Fitting a minibinder to a Streptomyces DNA-binding domain

How can one small protein complement a surface that is acidic in one place, basic in another and greasy in between? Charged groups need partners to make up for the water they lose on binding, while nonpolar patches need a close fit. Here a helical minibinder of 71 residues faces that problem on a Streptomyces protein containing a methylated-DNA-[protein]-cysteine S-methyltransferase DNA-binding domain.

Target sequence: MSEELPAYAERVLDAAERIPPGRVMTYGDVAEWLDEGGPRQVGRVMALYGGAVPWWRVVRSDGRPLPGSERRALEHYRTESTPLRETATGEQRLDMRRARWDGRDGGSGPGGRDEAHI

Starting binder: RYTLYRILAAYEDFTEEEFRENMESHLEYARELFREDDDGDGDYEEEFRELKEEFEKLFEAFLEFKKENNQ

Predicted complex (target, then binder):
Amino acid sequence: MSEELPAYAERVLDAAERIPPGRVMTYGDVAEWLDEGGPRQVGRVMALYGGAVPWWRVVRSDGRPLPGSERRALEHYRTESTPLRETATGEQRLDMRRARWDGRDGGSGPGGRDEAHI
Amino acid sequence: RYTLYRILAAYEDFTEEEFRENMESHLEYARELFREDDDGDGDYEEEFRELKEEFEKLFEAFLEFKKENNQ
């Protein structure tokens, strides 16, 4: 029944699911987090397969909600308390300085806590 | 863990038109990335064309998925 996706696609989709509610990453942020591919390769995966994951959390650096899906994206951002800002023309955008995730939750493995000596 | 079925199931409530519009929006979003991340080898348009071909295959799979789940 199911055709498995390429391994890279699964890595991208998994990364998107790991972004906490209320935070976002750019396509380039995801690529750096995976240490594989670039923004184009991440963008390809999200364009084809992103509907199965929190697609609204992977964004362009300009903070615009996905054109054509602005209402749905904004509903998600409001539900998740993702920082938004309003442009001078009244347009809603992500407040990228506050919303952008640094990827630290991915450090919850065995090595992530040793730096804090806790 | 991710399968084509799971991808398509996320769109179960979309109409054909909504699916197409959603994918076209994602494609245009990706086009900007391909253009901005061009390393000067000049292949980003070919890469985008290949992505559009994959979308067309995905759209056909979506139509088949809807037929199987609407019957």

All structures and outcomes here come from a structure prediction model, and real binding may differ. Each mutant is built on the best design so far and compared with it. Residues belong to the binder unless marked as the target's.

1. What does A10S/Y29Q do? A10 touches target A52, while Y29 lies against target Y27, R60, L66 and P67 and hydrogen-bonds to the backbone of target R64. Prediction: The mutant ranks lower than the start. S10 keeps its contact and Q29 hydrogen-bonds to target Y27, but the links to target R64 and P67 disappear, which may explain the drop.

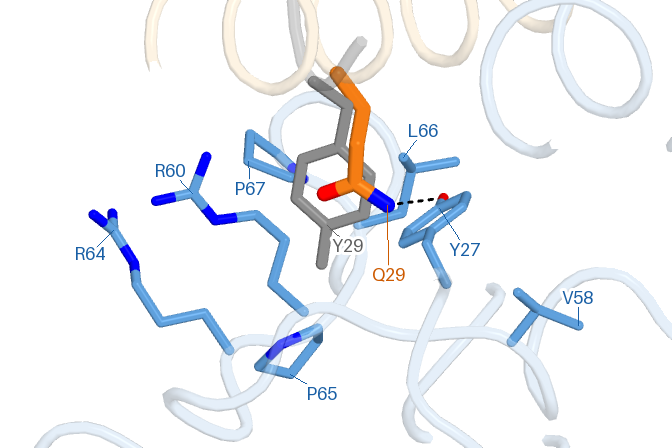
Y29Q near target Y27, R60 and L66, with the old side chain gray, the new one orange and target residues blue. Only one of the repeated predictions is pictured each time, with dashes for its possible hydrogen bonds; the text follows the consensus of the predictions, so the two can differ.

2. How does L4V/F14Q/A30F/E54M fare? L4 pairs its backbone with target E3, F14 meets target R72, A30 grazes target G43 and A47, and E54 touches target L48. Prediction: It scores below the start. F30 fills space by target R40, G43, R44 and A47, but Q14 disengages and Y29 loses its bond to target R64. Added bulk may unsettle neighboring contacts.

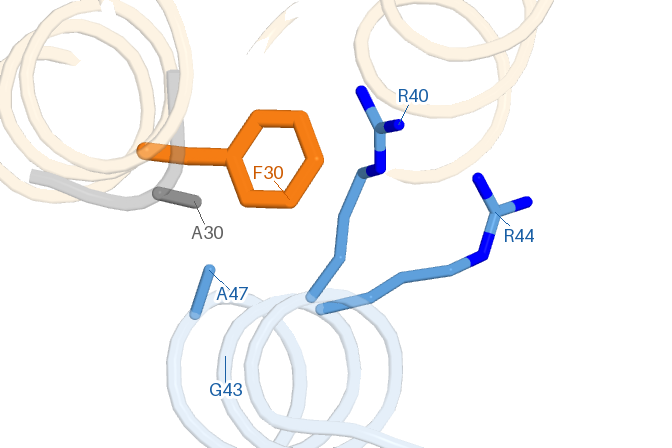
A30F beside target R40, G43, R44 and A47.

3. What about T3Q/Y29L? T3 touches target S2, and Y29 reaches the target loop carrying R64 and P67. Prediction: The pair is predicted to be damaging. Q3 hydrogen-bonds to target S2, but L29, like glutamine, misses target R64 and P67. Hydrophobicity alone seems insufficient here.

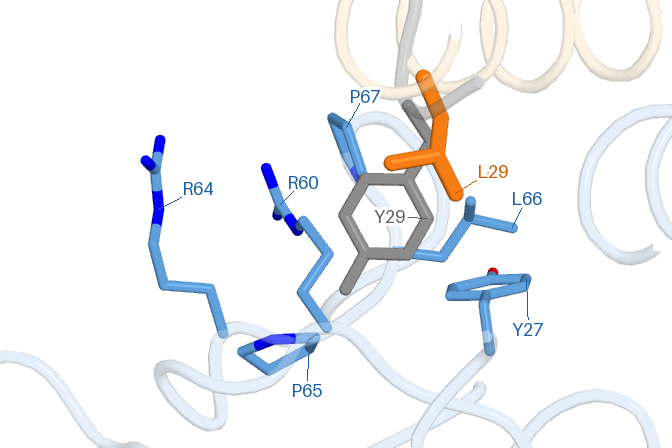
Y29L with target Y27, R60, L66 and P67.

4. What follows from I7T/Y11M/L51I/F55V? I7 contacts target L5 and Y49, Y11 bonds to the backbone of target G51, L51 meets target R44 and L48, and F55 skims that leucine. Prediction: This mutant ranks far lower. T7 loses target L5, M11 loses the hydrogen bond and I51 loses target L48. Thinner nonpolar coverage is a plausible cause.

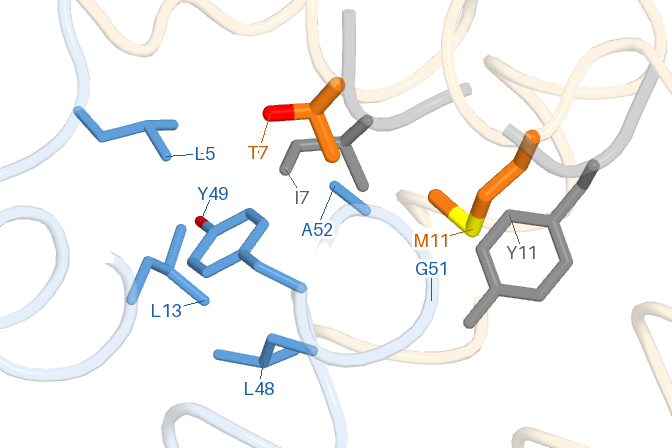
I7T and Y11M near target L5, Y49 and G51.

5. Where does S25A/Y29F land? Both swaps remove hydroxyls, from residues that hydrogen-bond to the target backbone at P67 and R64, respectively. Prediction: It scores below the start, which remains the best design so far. Both bonds vanish, and F29 keeps target Y27, R60 and L66 but not P67, suggesting a looser hold on this loop.

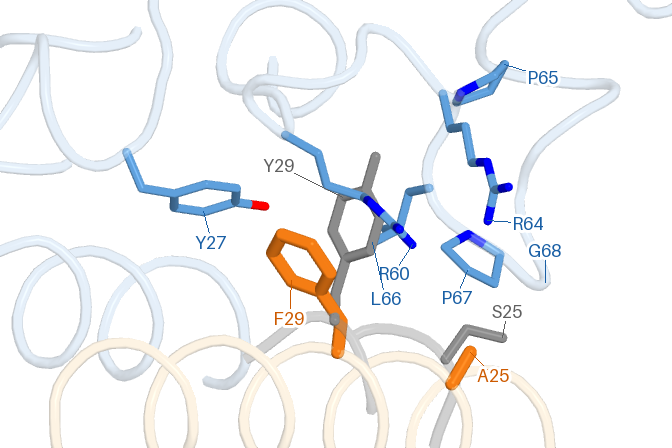
S25A and Y29F beside target R64, L66 and P67.

6. What does Y2R/I7V/H26R/D37E change? Y2 lies along target L5, E10, L13, E17 and V53, and I7 touches target L5 and Y49. H26 meets target A47 and L66, while D37 forms a salt bridge with target R40. Prediction: The set is predicted to be advantageous and is carried forward. R2 forms salt bridges with target E10, D14 and E17, V7 keeps its contacts, and R26 bonds to the backbone of target A47. E37 loses the salt bridge but retains a backbone hydrogen bond. Matching the acidic helix probably helps, though no swap is isolated.

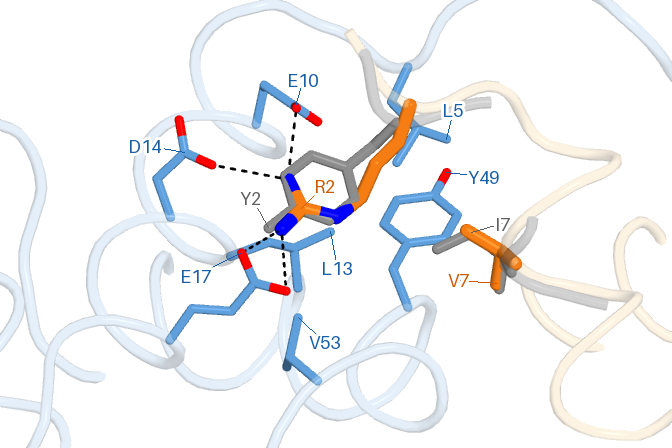
Y2R and I7V with target L5, E10, D14, E17 and Y49.

7. How about Y11F/L33V/E47D/L58D? The old residues touch target G51, Y27, R40 and L48, respectively. Prediction: The mutant scores far below the best design so far. F11, V33 and D47 keep their partners, but D58 hardly reaches target L48. Placing a charge beside that leucine may be costly.

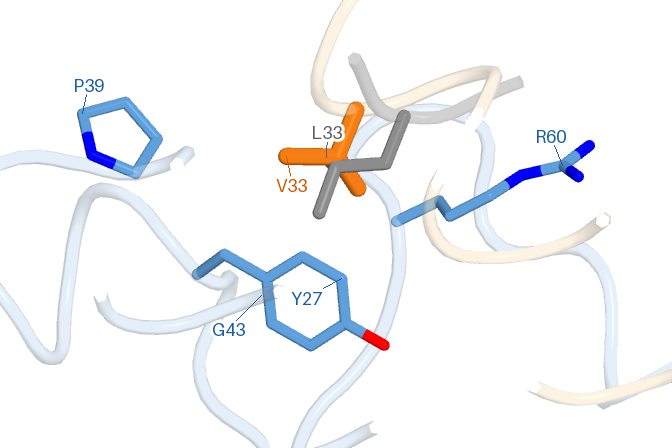
L33V near target Y27, P39, G43 and R60.

8. What happens with Y11Q/L51Q? Y11 rests on target G51, and L51 on target L48. Prediction: These swaps are predicted to be very damaging. Q11 stays in contact, while Q51 trades target L48 for R44. Polar amides probably cover this nonpolar stretch poorly.

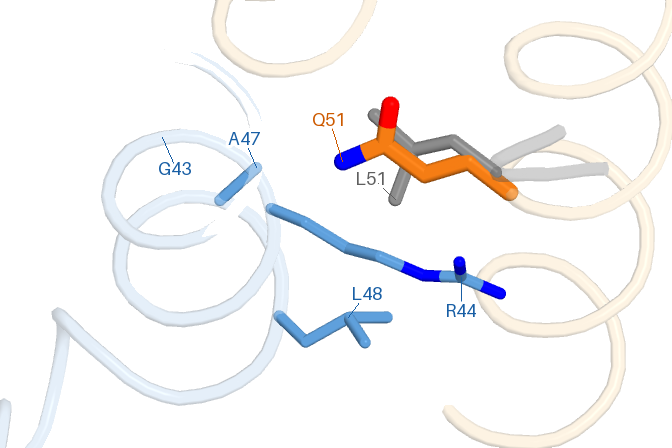
L51Q beside target R44, A47 and L48.

9. How does R2Y/V7L/Y29V/E47S compare? R2 pairs with the target's acidic helix, V7 touches target L5 and Y49, Y29 bonds to the backbone of target R60 and R64, and E47 pairs with target R40. Prediction: It ranks far lower. L7 adds target A52, but the salt bridges at positions 2 and 47 go, as do the hydrogen bonds at 29. The losses likely add up.

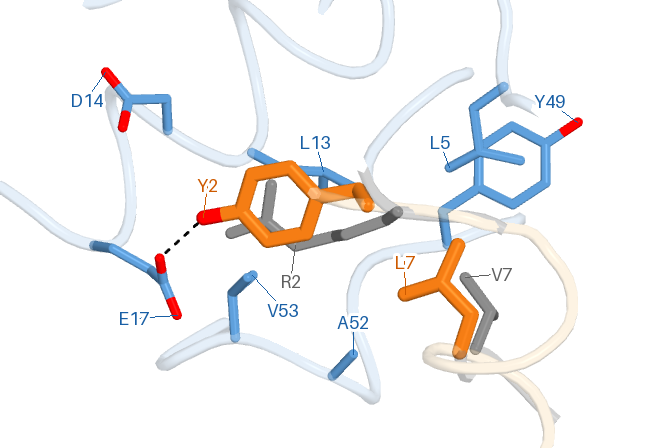
R2Y and V7L among target L5, E17, Y49 and A52.

10. What comes of R1H/R2Y/E12R/Y29F? R1 forms a salt bridge with target E4, R2 and Y29 hold the contacts just described, and E12 has no lasting partner. Prediction: The combination is tolerated, ranking about level, and is not kept. H1 and Y2 lack the salt bridges and R12 stays unengaged. F29 loses its hydrogen bonds but covers target Y27, R60, P65, L66 and P67. Ring contacts may compensate, or the swaps may offset one another.

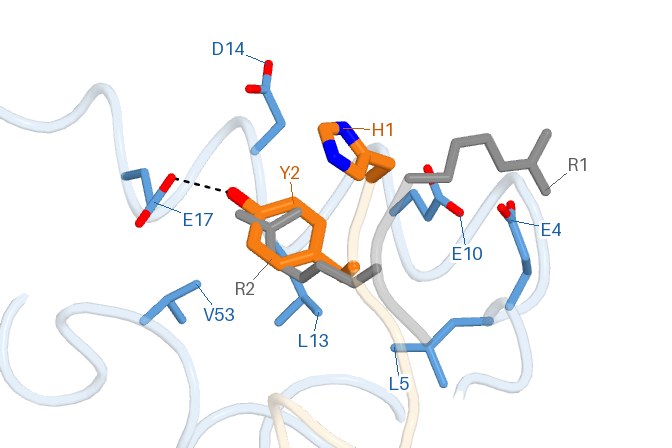
R1H and R2Y near target E4, E10, D14 and E17.

11. What is the effect of R2V/L4A? Besides its salt bridges, R2 pairs its backbone with target L5, as L4 does with target E3. Prediction: The mutant ranks lower. V2 touches only target L13, and A4 makes little contact. Both backbone pairings disappear, suggesting that these side chains help position the main chain.

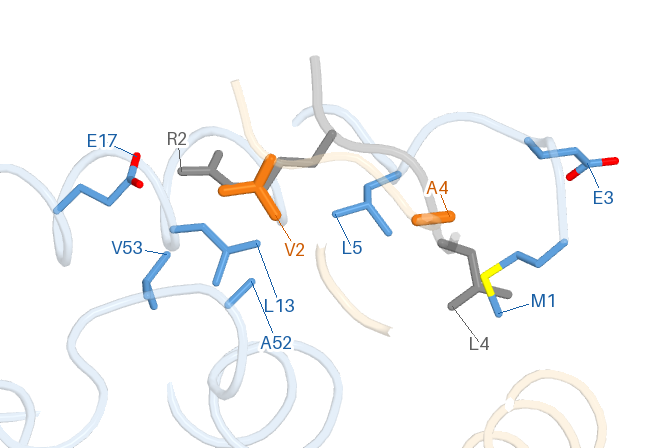
R2V and L4A with target E3, L5 and L13.

12. And L4V/L33F/F55S/E64D? L4 meets target M1 and E3, L33 touches target Y27, F55 covers target A47 and L48, and E64 brushes target M1. Prediction: The swaps are tolerated, with no clear change, and are not carried forward. F33 adds target P39, G43 and R60, and V4 keeps the backbone pairing. S55 and D64 make little or no contact, and Y29 loses its hydrogen bonds, so gains and losses may cancel.

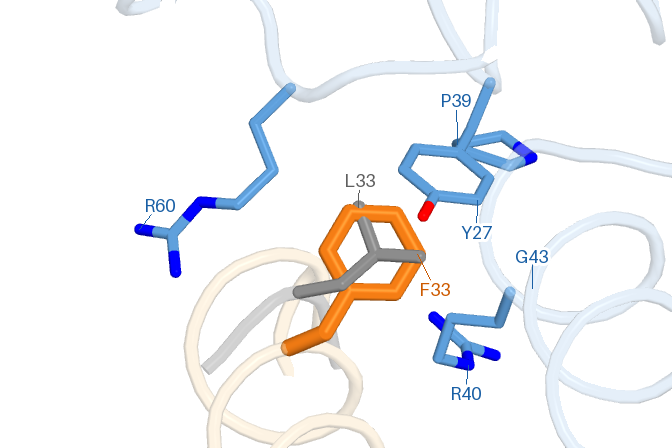
L33F among target Y27, P39, G43 and R60.

13. What does R1H/S25A bring? R1 contacts target E4, L5, A7 and E10, while S25 now only skirts target L66, P67 and G68. Prediction: The pair scores above the best design so far and replaces it. Neither new residue makes much contact, although Y29 gains target P65 and E64 gains target M1. The contacts do not clearly explain the improvement.

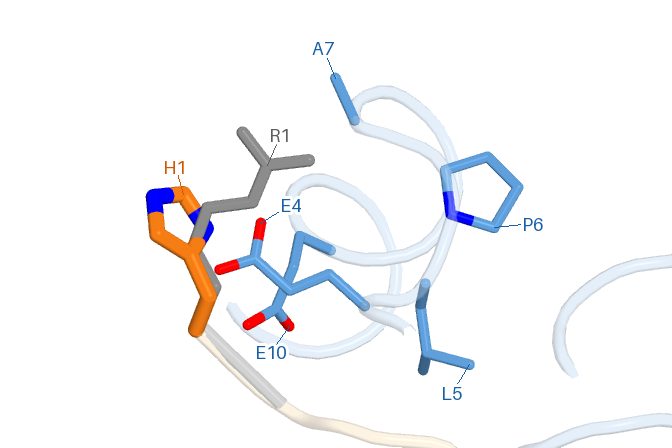
R1H near target E4, A7 and E10.

14. Where does R2Y/L4K stand? R2 pairs with target E10, D14 and E17, and L4 with the backbone of target E3. Prediction: It ranks lower. K4 adds a salt bridge to target E3 and Y2 hydrogen-bonds to target E17, which apparently falls short of replacing the arginine's charge pairing.

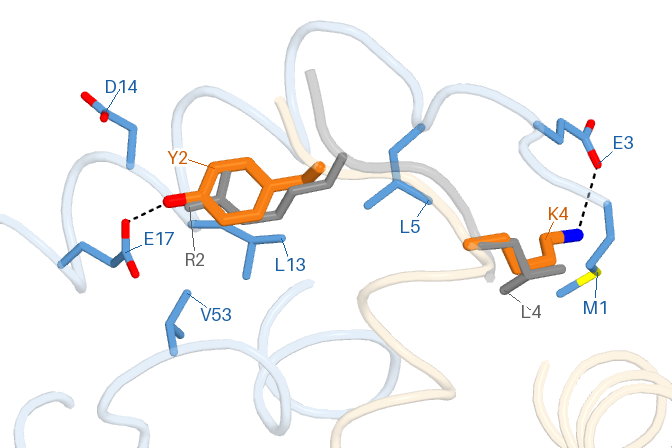
R2Y and L4K beside target E3, D14 and E17.

15. What happens with F34Y/A61F? F34 leans on target R40, and A61 is just within reach of target M1. Prediction: The pair is predicted to be damaging. Both new residues keep much the same contacts. Y29 loses target P65 and L51 gains target R44, but no clear cause emerges.

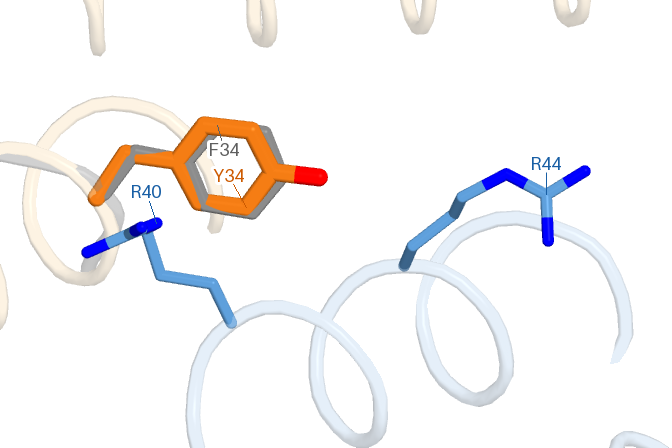
F34Y with target R40 and R44.

16. How does R2Y/R26H fare? It restores two starting residues where R2 engages the target's acidic helix and R26 now touches target L66. Prediction: It scores far below the best design so far. H26 contacts target A47 and L66, while Y2 has no salt bridges. At least one arginine seems important in this setting.

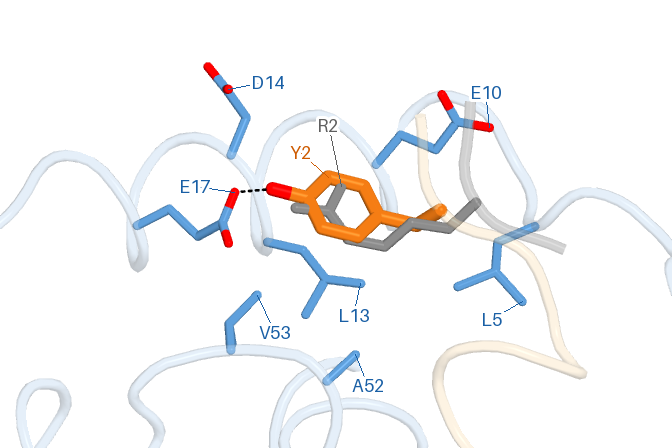
R2Y near target E10, L13, D14 and E17.

17. What about R2Y/R26N/E45K/E54D? The same arginines change, along with E45, which has no stable partner, and E54, which meets target R44 and L48. Prediction: The mutant ranks lower. N26 bonds to the backbone of target A47, K45 stays free and D54 keeps its partners. The missing salt bridges at position 2 are again a possible cause.

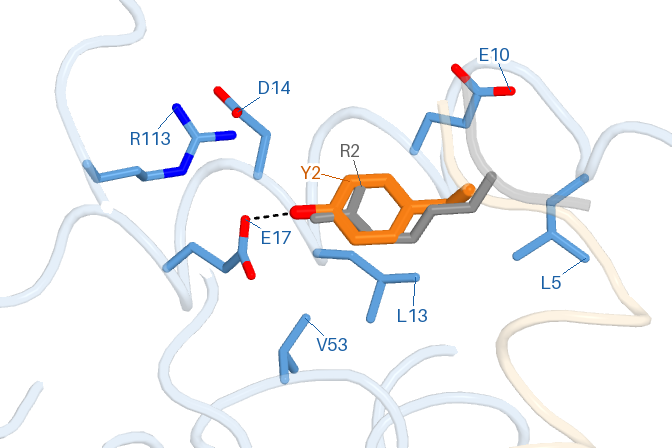
R2Y with target L5, E10, D14 and E17.

18. What does R26Q/D38S do? R26 rests against target L66, and D38 grazes target R40. Prediction: These swaps are predicted to be damaging. Q26 touches target A47 and L66, S38 stays peripheral and Y29 loses target P65. The contacts explain little, though removing an acid near target R40 could matter.

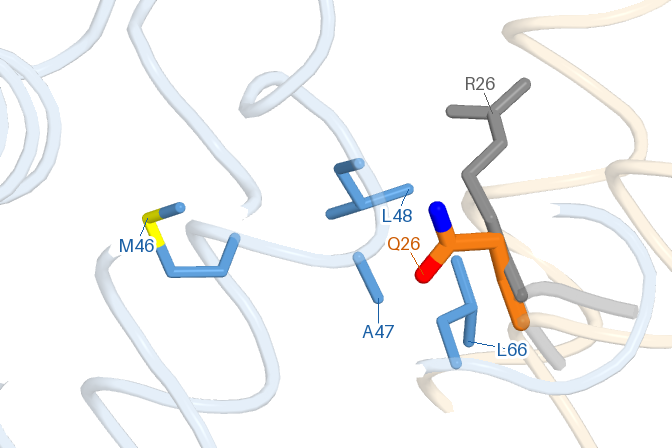
R26Q beside target A47 and L66.

19. How does R2I/F34D/E37D/F65W compare? R2 holds the target's acidic helix, F34 touches target R40, E37 meets target P39 and R40, and F65 touches target M1. Prediction: It ranks far lower. D34 gains salt bridges to target R40 and R44, but I2 loses its salt bridges and backbone bonds, D37 loses its backbone bond and W65 disengages. The new charge pairs apparently cannot cover those losses.

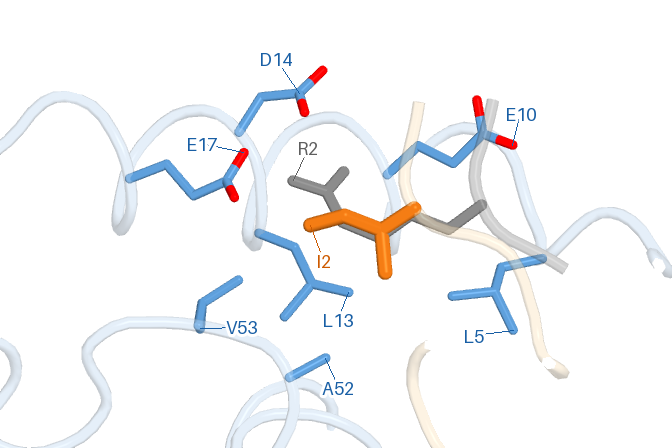
R2I near target E10, L13, D14 and E17.

The best design overall is mutant 13, which carries R1H/Y2R/I7V/S25A/H26R/D37E. It ranks higher than the start, and its interface is predicted with confidence.

Final binder: HRTLYRVLAAYEDFTEEEFRENMEARLEYARELFREEDDGDGDYEEEFRELKEEFEKLFEAFLEFKKENNQ

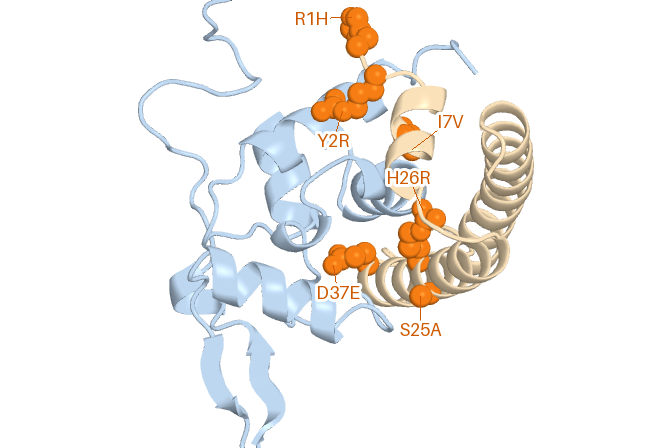
The final complex, with the target pale blue, the binder pale orange and side chains that differ from the start as orange spheres.

What does this target want? Every mutant combines swaps, so lessons about single positions are inferences. At the acidic end, the predictions favor arginine at position 2, facing target E10, D14 and E17, with the nearby backbone paired to the target's N-terminus. Mutants that put valine or isoleucine there rank lower, and those restoring tyrosine at best draw level.

In the middle, they favor nonpolar cover: V7 on target L5 and Y49, Y11 on target G51, and L51, F55 and L58 around target L48. Position 29 suits an aromatic ring, preferably tyrosine, which can also bond to the backbone of target R60 and R64. R26 belongs to the favored combination, although its role is unclear.

At the basic end, the favored design sets acids against arginines: E32 with target R60, D39 and E47 with target R40, and E54 with target R44, while F34 lies against target R40. The predictions argue against polar swaps at 51 and 58, nonaromatic residues at 29, and giving up established backbone pairing for extra contacts elsewhere.